Designing a minibinder against a Vagococcus lutrae resolvase HTH domain-containing protein

The binder covers a largely hydrophobic patch on this target, formed by one face of a helix, the exposed edge of a neighbouring strand and the acidic loop between them. In the 67-residue starting design, the first helix lies across the patch and the fourth strand pairs with the target's strand. Every structure and binding effect here is computed rather than measured.

Target: MKFYINTELDLKQTYTICTEFLSLSEDDSDFIQLGVLNTVDHLEQLLRYLASETVLMCYDYASLQLTLSEFKVCYEFLKDHHITLQFLKDCPTFISHTIKLCEIDTAILSQRVKKGLVATREKGTVIGRPAVSPQTQMEIRKLHQNRLTLREIATRCGVSLGTVCKYIKKGD

Starting design: MKEYALILLAIMIEYYEKKYGNKKAKIIKYGDHEIRAELPYVEIVIDIYDDRVIGQPFFKTEEEINQ

Here is the predicted structure of the unmutated complex.
Amino acid sequence: MKFYINTELDLKQTYTICTEFLSLSEDDSDFIQLGVLNTVDHLEQLLRYLASETVLMCYDYASLQLTLSEFKVCYEFLKDHHITLQFLKDCPTFISHTIKLCEIDTAILSQRVKKGLVATREKGTVIGRPAVSPQTQMEIRKLHQNRLTLREIATRCGVSLGTVCKYIKKGD
Amino acid sequence: MKEYALILLAIMIEYYEKKYGNKKAKIIKYGDHEIRAELPYVEIVIDIYDDRVIGQPFFKTEEEINQ
């Protein structure tokens, strides 16, 4: 089990959270990390130290300092790497409801893309290209090597943050 | 991040000193990137990076305790 604590919490909360985490620690593979987690780039840094099948424990959802869209990317990445996310303070119903809202949003966006593709096809436009070309995959890796943030890479390459995370791990 | 390393070290020392009978921890390494504190049943290791601090307990086996 790995414990993450956001350094933007006050010292009194840090003491309380650390002591609760230490009471849950069972073996020498457990650790506490203190750091800033207010962007997807900070989350990338955390995830580089996690083995597959790790339980990642945070205090609450707010400790991630992520928007819902950023959280959706984070959650999909954790699932793909078999990392379980848990919160000490927030109840499981908040997590499941948040994921459900993200799934609804994804379904709505997917329907809008399909309607756009149908409209484009009626106008004779070619569709059905692969999601990510080999050239785009190489550009993602190149930009990451040049230390651009994941958000900057996604914007530049015209892909999702999840796509950026996928191809950075394969290339490194 | 050195300040957060000392905060985390103090918290972990206090916790394990109370858990294991109030024997005082000994600092066995104190460097710019790593601090180690030894207690009877656990060694505390603090790793210090530019952007984060990692605290890790290494629990001693029965063999290590008893020799």
């Amino acid at each position: 089990m790995k414990f993450y604590i956001n350094t933007e919490l006050d010292l009194k909360q840090t003491y309380t959270i650390c002591t609760e985490f230490l009471s849950l620690s069972e073996d020498d593979s457990d650790f506490i990390q203190l750091g800033v987690l207010n962007t997807v780039d900070h989350l990338e840094q955390l995830l580089r130290y996690l083995a597959s099948e790790t339980v990642l424990m945070c205090y609450d959802y707010a400790s991630l300092q992520l928007t819902l869209s950023e959280f959706k990317v984070c959650y999909e990445f954790l699932k793909d790497h078999h990392i379980t996310l848990q919160f000490l303070k927030d109840c499981p119903t908040f997590i499941s409801h948040t994921i459900k809202l993200c799934e609804i949003d994804t379904a709505i966006l997917s329907q809008r893309v399909k309607k756009g593709l149908v409209a484009t096809r009626e106008k004779g436009t070619v569709i059905g290209r692969p999601a990510v070309s080999p050239q785009t995959q190489m550009e993602i890796r190149k930009l990451h090597q040049n230390r651009l943030t994941l958000r900057e890479i996604a914007t530049r390459c015209g892909v999702s943050l999840g796509t950026v995370c996928k191809y950075i791990k394969k290339g490194d | 991040m050195k300040e957060y390393a000392l905060i985390l070290l103090a918290i972990m020392i206090e916790y394990y000193e109370k858990k294991y009978g109030n024997k005082k921890a000994k600092i066995i390494k104190y460097g710019d990137h790593e601090i180690r504190a030894e207690l009877p049943y656990v060694e505390i290791v603090i790793d210090i990076y530019d952007d984060r601090v990692i605290g890790q307990p290494f629990f001693k086996t029965e063999e290590e305790i008893n020799q």

Each mutation is made in the binder, on the best design so far, and judged against that design.

1. Q: Is Y4→F predicted to be harmful or helpful to the complex? A: Neither; it is roughly neutral. The tyrosine, early in the binder's first helix, rests against target T7. Phenylalanine keeps that contact and also reaches target L34, so the hydroxyl seems dispensable. The starting design stays.

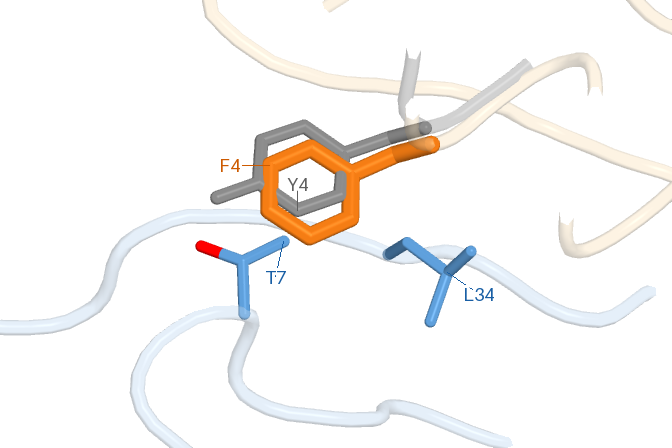
Y4→F beside target T7 and L34, with the old side chain in gray, the new one in orange and target residues in blue. In every panel, a dashed line is a polar contact in that particular model; the description keeps to bonds found in a majority of the models.

2. Q: Can you tell me whether D51→P improves or worsens predicted binding? A: It worsens it greatly. This loop aspartate only grazes target G35, V36 and Q45, yet with proline the binder cannot be placed reliably. So little contact hardly explains the loss. Proline restricts the backbone and may distort the turn into the pairing strand.

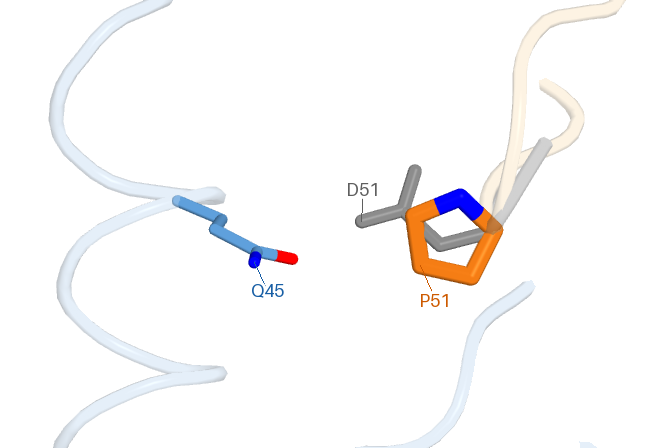
D51→P near target Q45, with the mutant laid onto the earlier design's pose.

3. Q: Is the Y15→A mutant expected to bind less well than the best design so far? A: Yes, less well. From the binder's first helix, the tyrosine ring lies against L22 and S23 of the target helix. Alanine is probably too short to cover them, and the binder's position becomes uncertain.

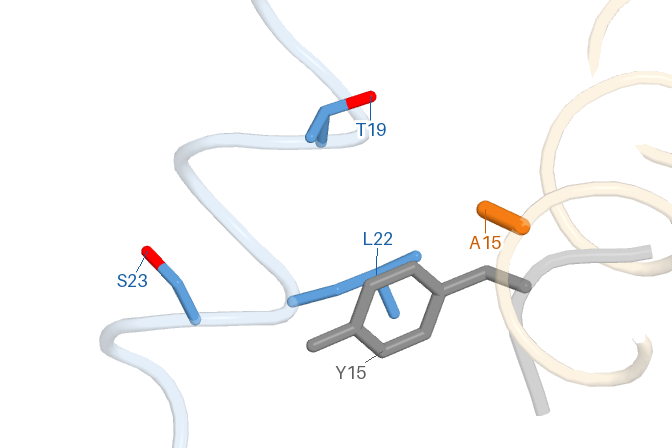
Y15→A with target T19, L22 and S23.

4. Q: In the model, does L8→I tighten or loosen the complex? A: It loosens it sharply. Binder L8 reaches from the first helix to I32 and L34 on the target strand, and with isoleucine no dependable binding arrangement emerges. Both residues are equally large, so shape is the likely issue: isoleucine branches next to the backbone and suits a helix less well.

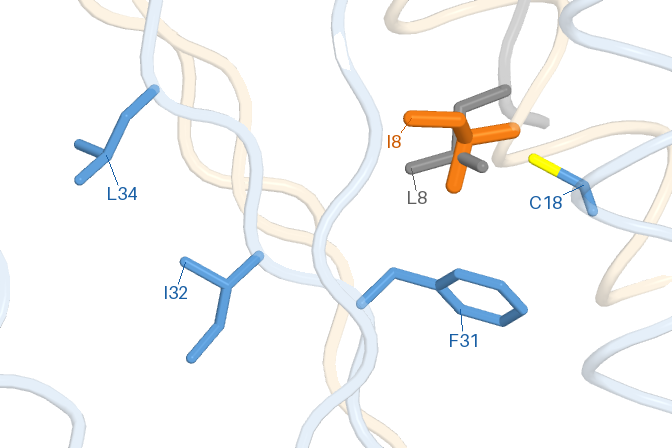
L8→I among target C18, F31, I32 and L34.

5. Q: Should L8→A be considered a predicted gain in binding? A: No, it loses binding, and the docking is again uncertain. Alanine suits a helix but presumably cannot reach target I32 and L34. Together, the two mutants suggest that this site needs both the reach and the shape of leucine.

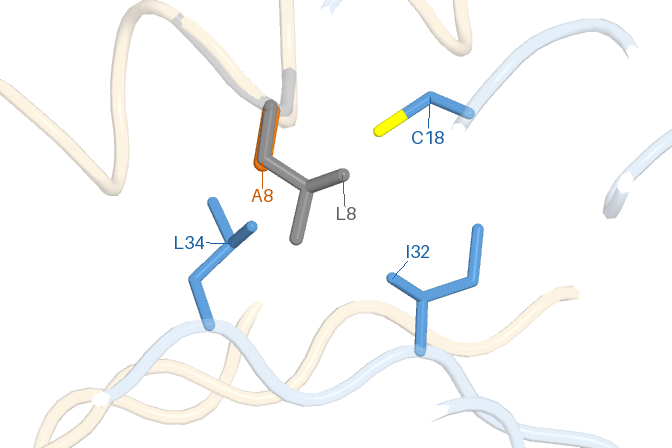
L8→A with target C18, I32 and L34, the mutant laid onto the earlier design's pose.

6. Q: Any predicted binding penalty from I11→G? A: Yes, a penalty. Binder I11, in the first helix, nestles against target Y15 and C18, whereas the glycine mutant finds no reliable seat. Glycine removes the hydrophobic side chain and tends to destabilize helices, and either effect could be responsible.

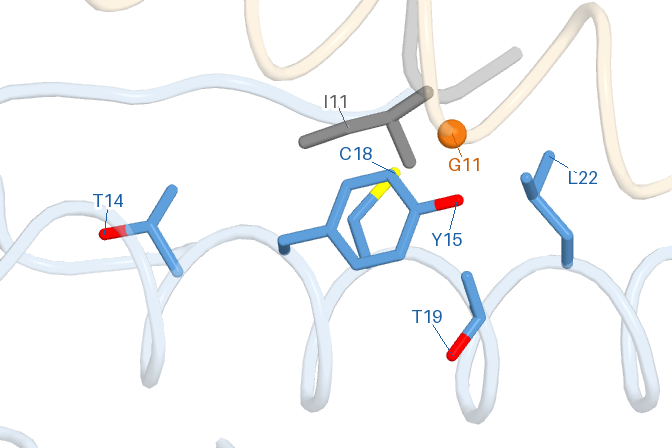
I11→G facing target T14, Y15, C18, T19 and L22.

7. Q: Does the model find F59→L harmful or helpful? A: Neither, to any clear degree. At the end of the binder's pairing strand, leucine leans on target D27 as phenylalanine does, so an aromatic ring appears unnecessary. Elsewhere, binder Y15 gains a hydrogen bond to the backbone of target L22, with no evident benefit. The starting design is still the best so far.

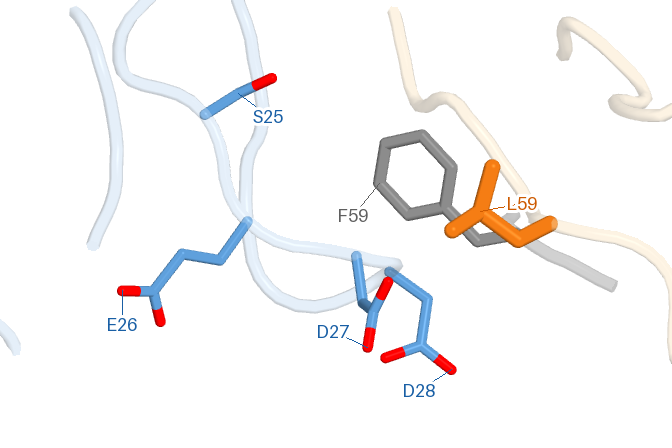
F59→L beside target S25, E26, D27 and D28.

8. Q: Does I11→L improve or worsen computed binding? A: Neither; it looks neutral and is not kept. Leucine covers the same target residues, Y15 and C18. Binder Y4 gains a hydrogen bond to the backbone of target T7, while binder E14 stops packing against target Y15. Set beside the glycine mutant, this suggests that position 11 needs hydrophobic bulk but accepts either branching pattern.

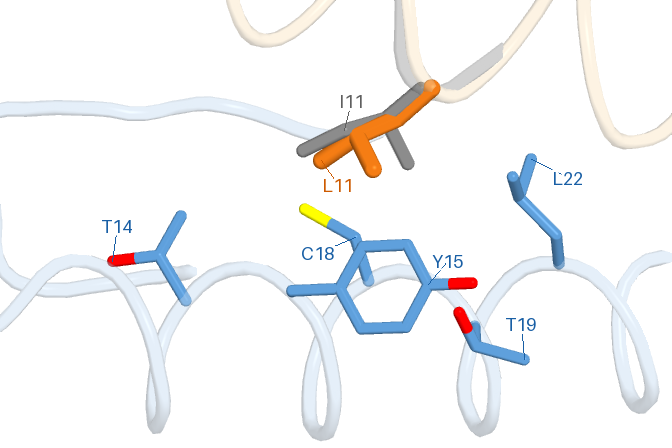
I11→L facing target T14, Y15, C18, T19 and L22.

9. Q: Is the Q56→R mutant predicted to bind less well than the best design so far? A: No, it binds far better, and the mutation is carried forward. In the binder's pairing strand, glutamine and arginine both lie against target F31. Elsewhere, binder Y4 adds a hydrogen bond to the backbone of target T7 and a contact with target L34, and binder Y49 meets the target's own Y49. These changes do not clearly explain so large a gain. The positive charge may suit the nearby target acids D28 and D30, though no salt bridge appears in this mutant.

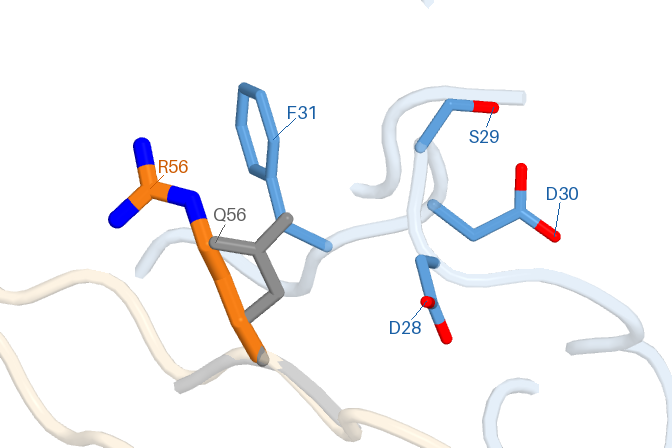
Q56→R near target D28, S29, D30 and F31.

10. Q: Does Y4→M tighten or loosen the modelled complex? A: Neither; it holds about as well, so tyrosine stays. Methionine preserves the packing against target T7 and L34 but gives up the hydrogen bond to the T7 backbone. As with phenylalanine, a sizeable hydrophobic side chain seems sufficient.

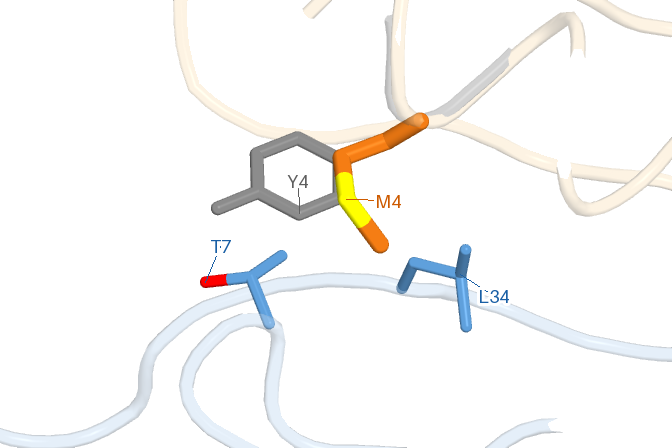
Y4→M beside target T7 and L34.

11. Q: Should G55→V count as a gain in predicted binding? A: No, it is a large loss. The backbone hydrogen bond from this strand position to target I32 survives, but the packing around it changes. Binder Y4 loses its hydrogen bond to target T7, binder I7 leaves target L11, and binder I11 leaves target T14. New contacts, including binder L8 with target C18 and binder P57 with target F21, do not compensate. Valine probably crowds a spot with little room for a side chain and displaces the binder's helix.

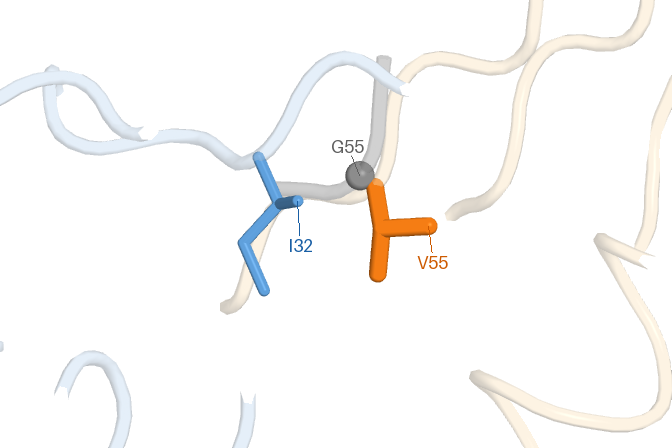
G55→V opposite target I32.

12. Q: Any computed penalty from E14→L? A: None, and no bonus either. This glutamate in the binder's first helix touches and hydrogen-bonds to target Y15, while leucine makes no lasting contact with the target. The interaction apparently adds little, perhaps because water competes for it. The Q56→R design remains the best so far.

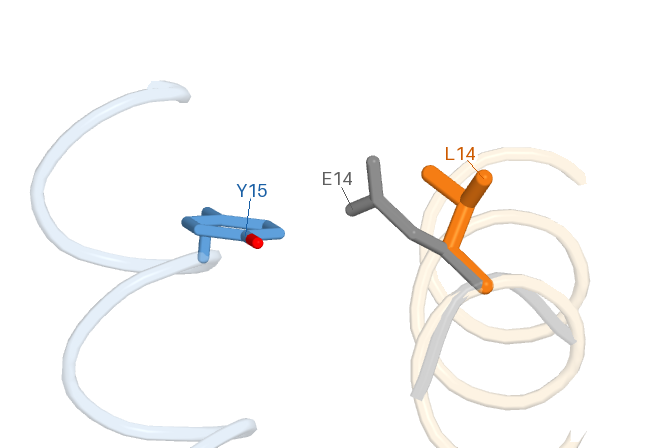
E14→L near target Y15.

13. Q: Is R52→I expected to harm or help the complex? A: It helps, and it joins Q56→R in the best design so far. In the loop just before the pairing strand, the arginine hydrogen-bonds to target Q33 and the backbone of target H42, and lies against target Q33, Q45, L46 and Y49. Isoleucine instead settles against target I32, L34 and Y49, a hydrophobic group that plausibly suits it better.

The surroundings adjust too. Binder V53 loses its backbone hydrogen bond to target L34, and binder Y4 loses touch with that residue. Binder L8 moves from target L34 to F31 and Q33, and binder D51 gains a hydrogen bond to target Q45. The benefit may come partly from this reseating.

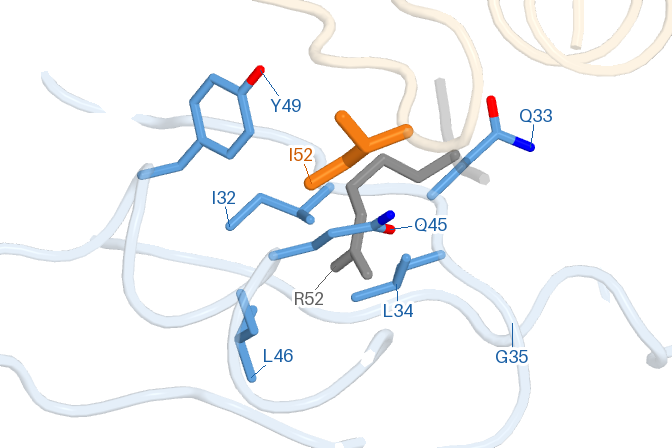
R52→I among target I32, Q33, L34, G35, Q45, L46 and Y49.

14. Q: Can you tell me whether I52→D improves or worsens modelled binding? A: It worsens it, so isoleucine stays. Aspartate hydrogen-bonds to target Q33 and Y49 and still touches Y49, but abandons target I32 and L34. The binder shifts, with V53 switching its backbone pairing from target Q33 back to L34. Both charged residues tried here form hydrogen bonds yet trail isoleucine, which suggests that hydrophobic packing is worth more at this site.

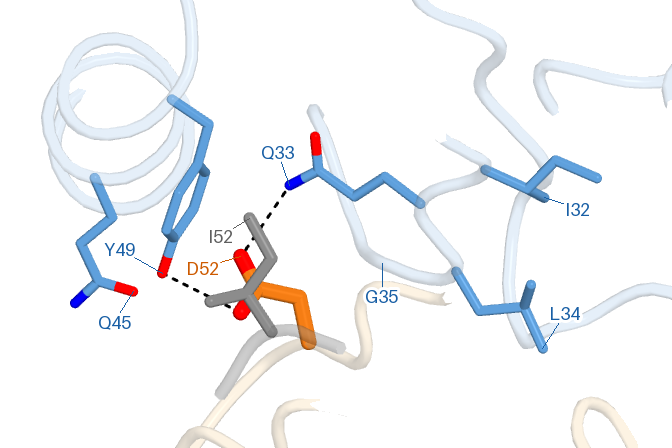
I52→D among target I32, Q33, L34, G35, Q45 and Y49.

15. Q: Is the Y49→A mutant predicted to bind less well? A: No, about as well, and it is not adopted. The binder's loop tyrosine rests on target Y49, and alanine makes no persistent contact. That meeting of rings seems peripheral, which also makes it a doubtful explanation for the gain from Q56→R.

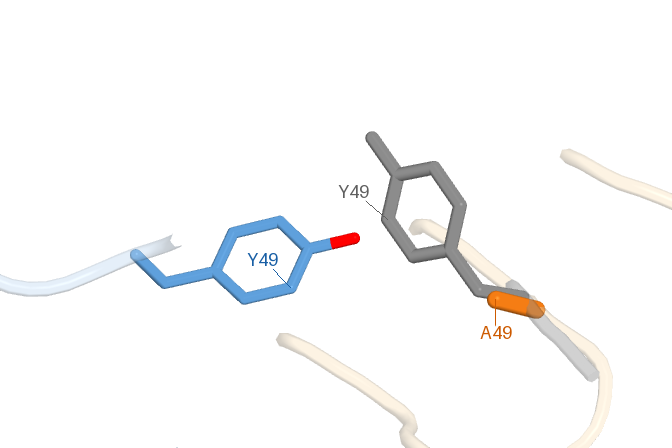
Binder Y49→A near target Y49.

16. Q: In the model, does D51→W tighten or loosen the complex? A: Neither; it is about as tight, and aspartate is retained. Tryptophan still touches target Q45 but loses the hydrogen bond to it. Since this loop position accepts such a different side chain, the earlier loss with proline more likely reflects backbone geometry than a need for aspartate.

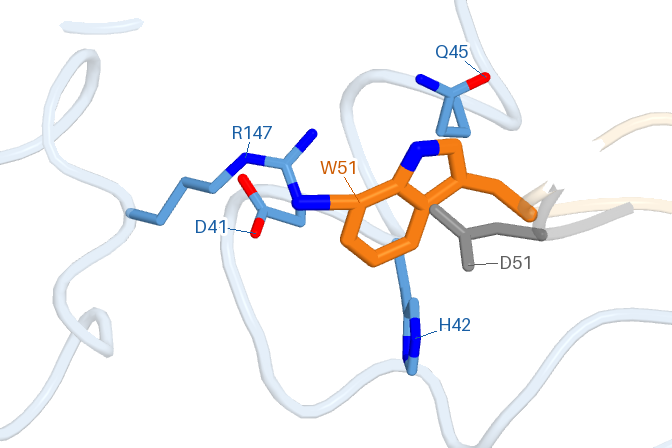
D51→W with target D41, H42, Q45 and R147.

The best design overall carries R52→I/Q56→R. It is predicted to bind far better than the starting design, and its interface is modelled with confidence.

Final design: MKEYALILLAIMIEYYEKKYGNKKAKIIKYGDHEIRAELPYVEIVIDIYDDIVIGRPFFKTEEEINQ

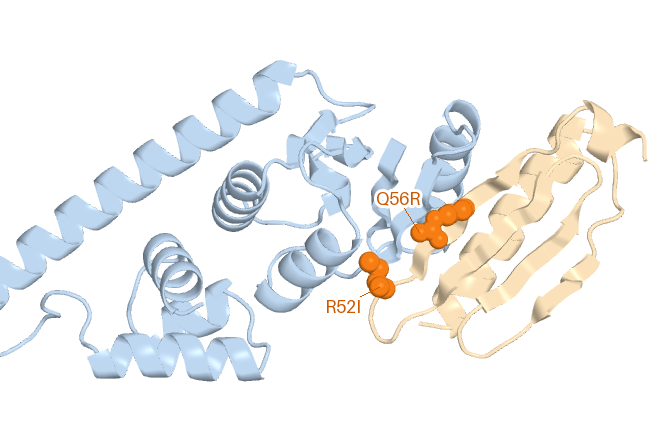
The whole final complex, with the target in pale blue, the binder in pale orange and the side chains that differ from the start as orange spheres.

In this complex the strand pairing has slid by one residue from the start: binder V53 bonds to the backbone of target Q33, and binder G55 to that of target F31. Binder R56 now forms a salt bridge with target D30.

What does this target want from a binder? On the binder's helix, the predictions favor leucine at 8 against the target strand, isoleucine or leucine at 11 against target Y15 and C18, and a large side chain such as tyrosine at 15 over target L22. In and beside the pairing strand, they favor hydrophobic isoleucine at 52 against target I32, L34 and Y49, glycine at 55, and arginine at 56 near the target's acidic residues. Positions 4, 14, 49 and 59 tolerate the replacements tried, and 51 accepts tryptophan. The predictions argue against stripping back the side chains at 8, 11 or 15, and against a charge at 52. They weigh most heavily against isoleucine at 8, proline at 51 and valine at 55.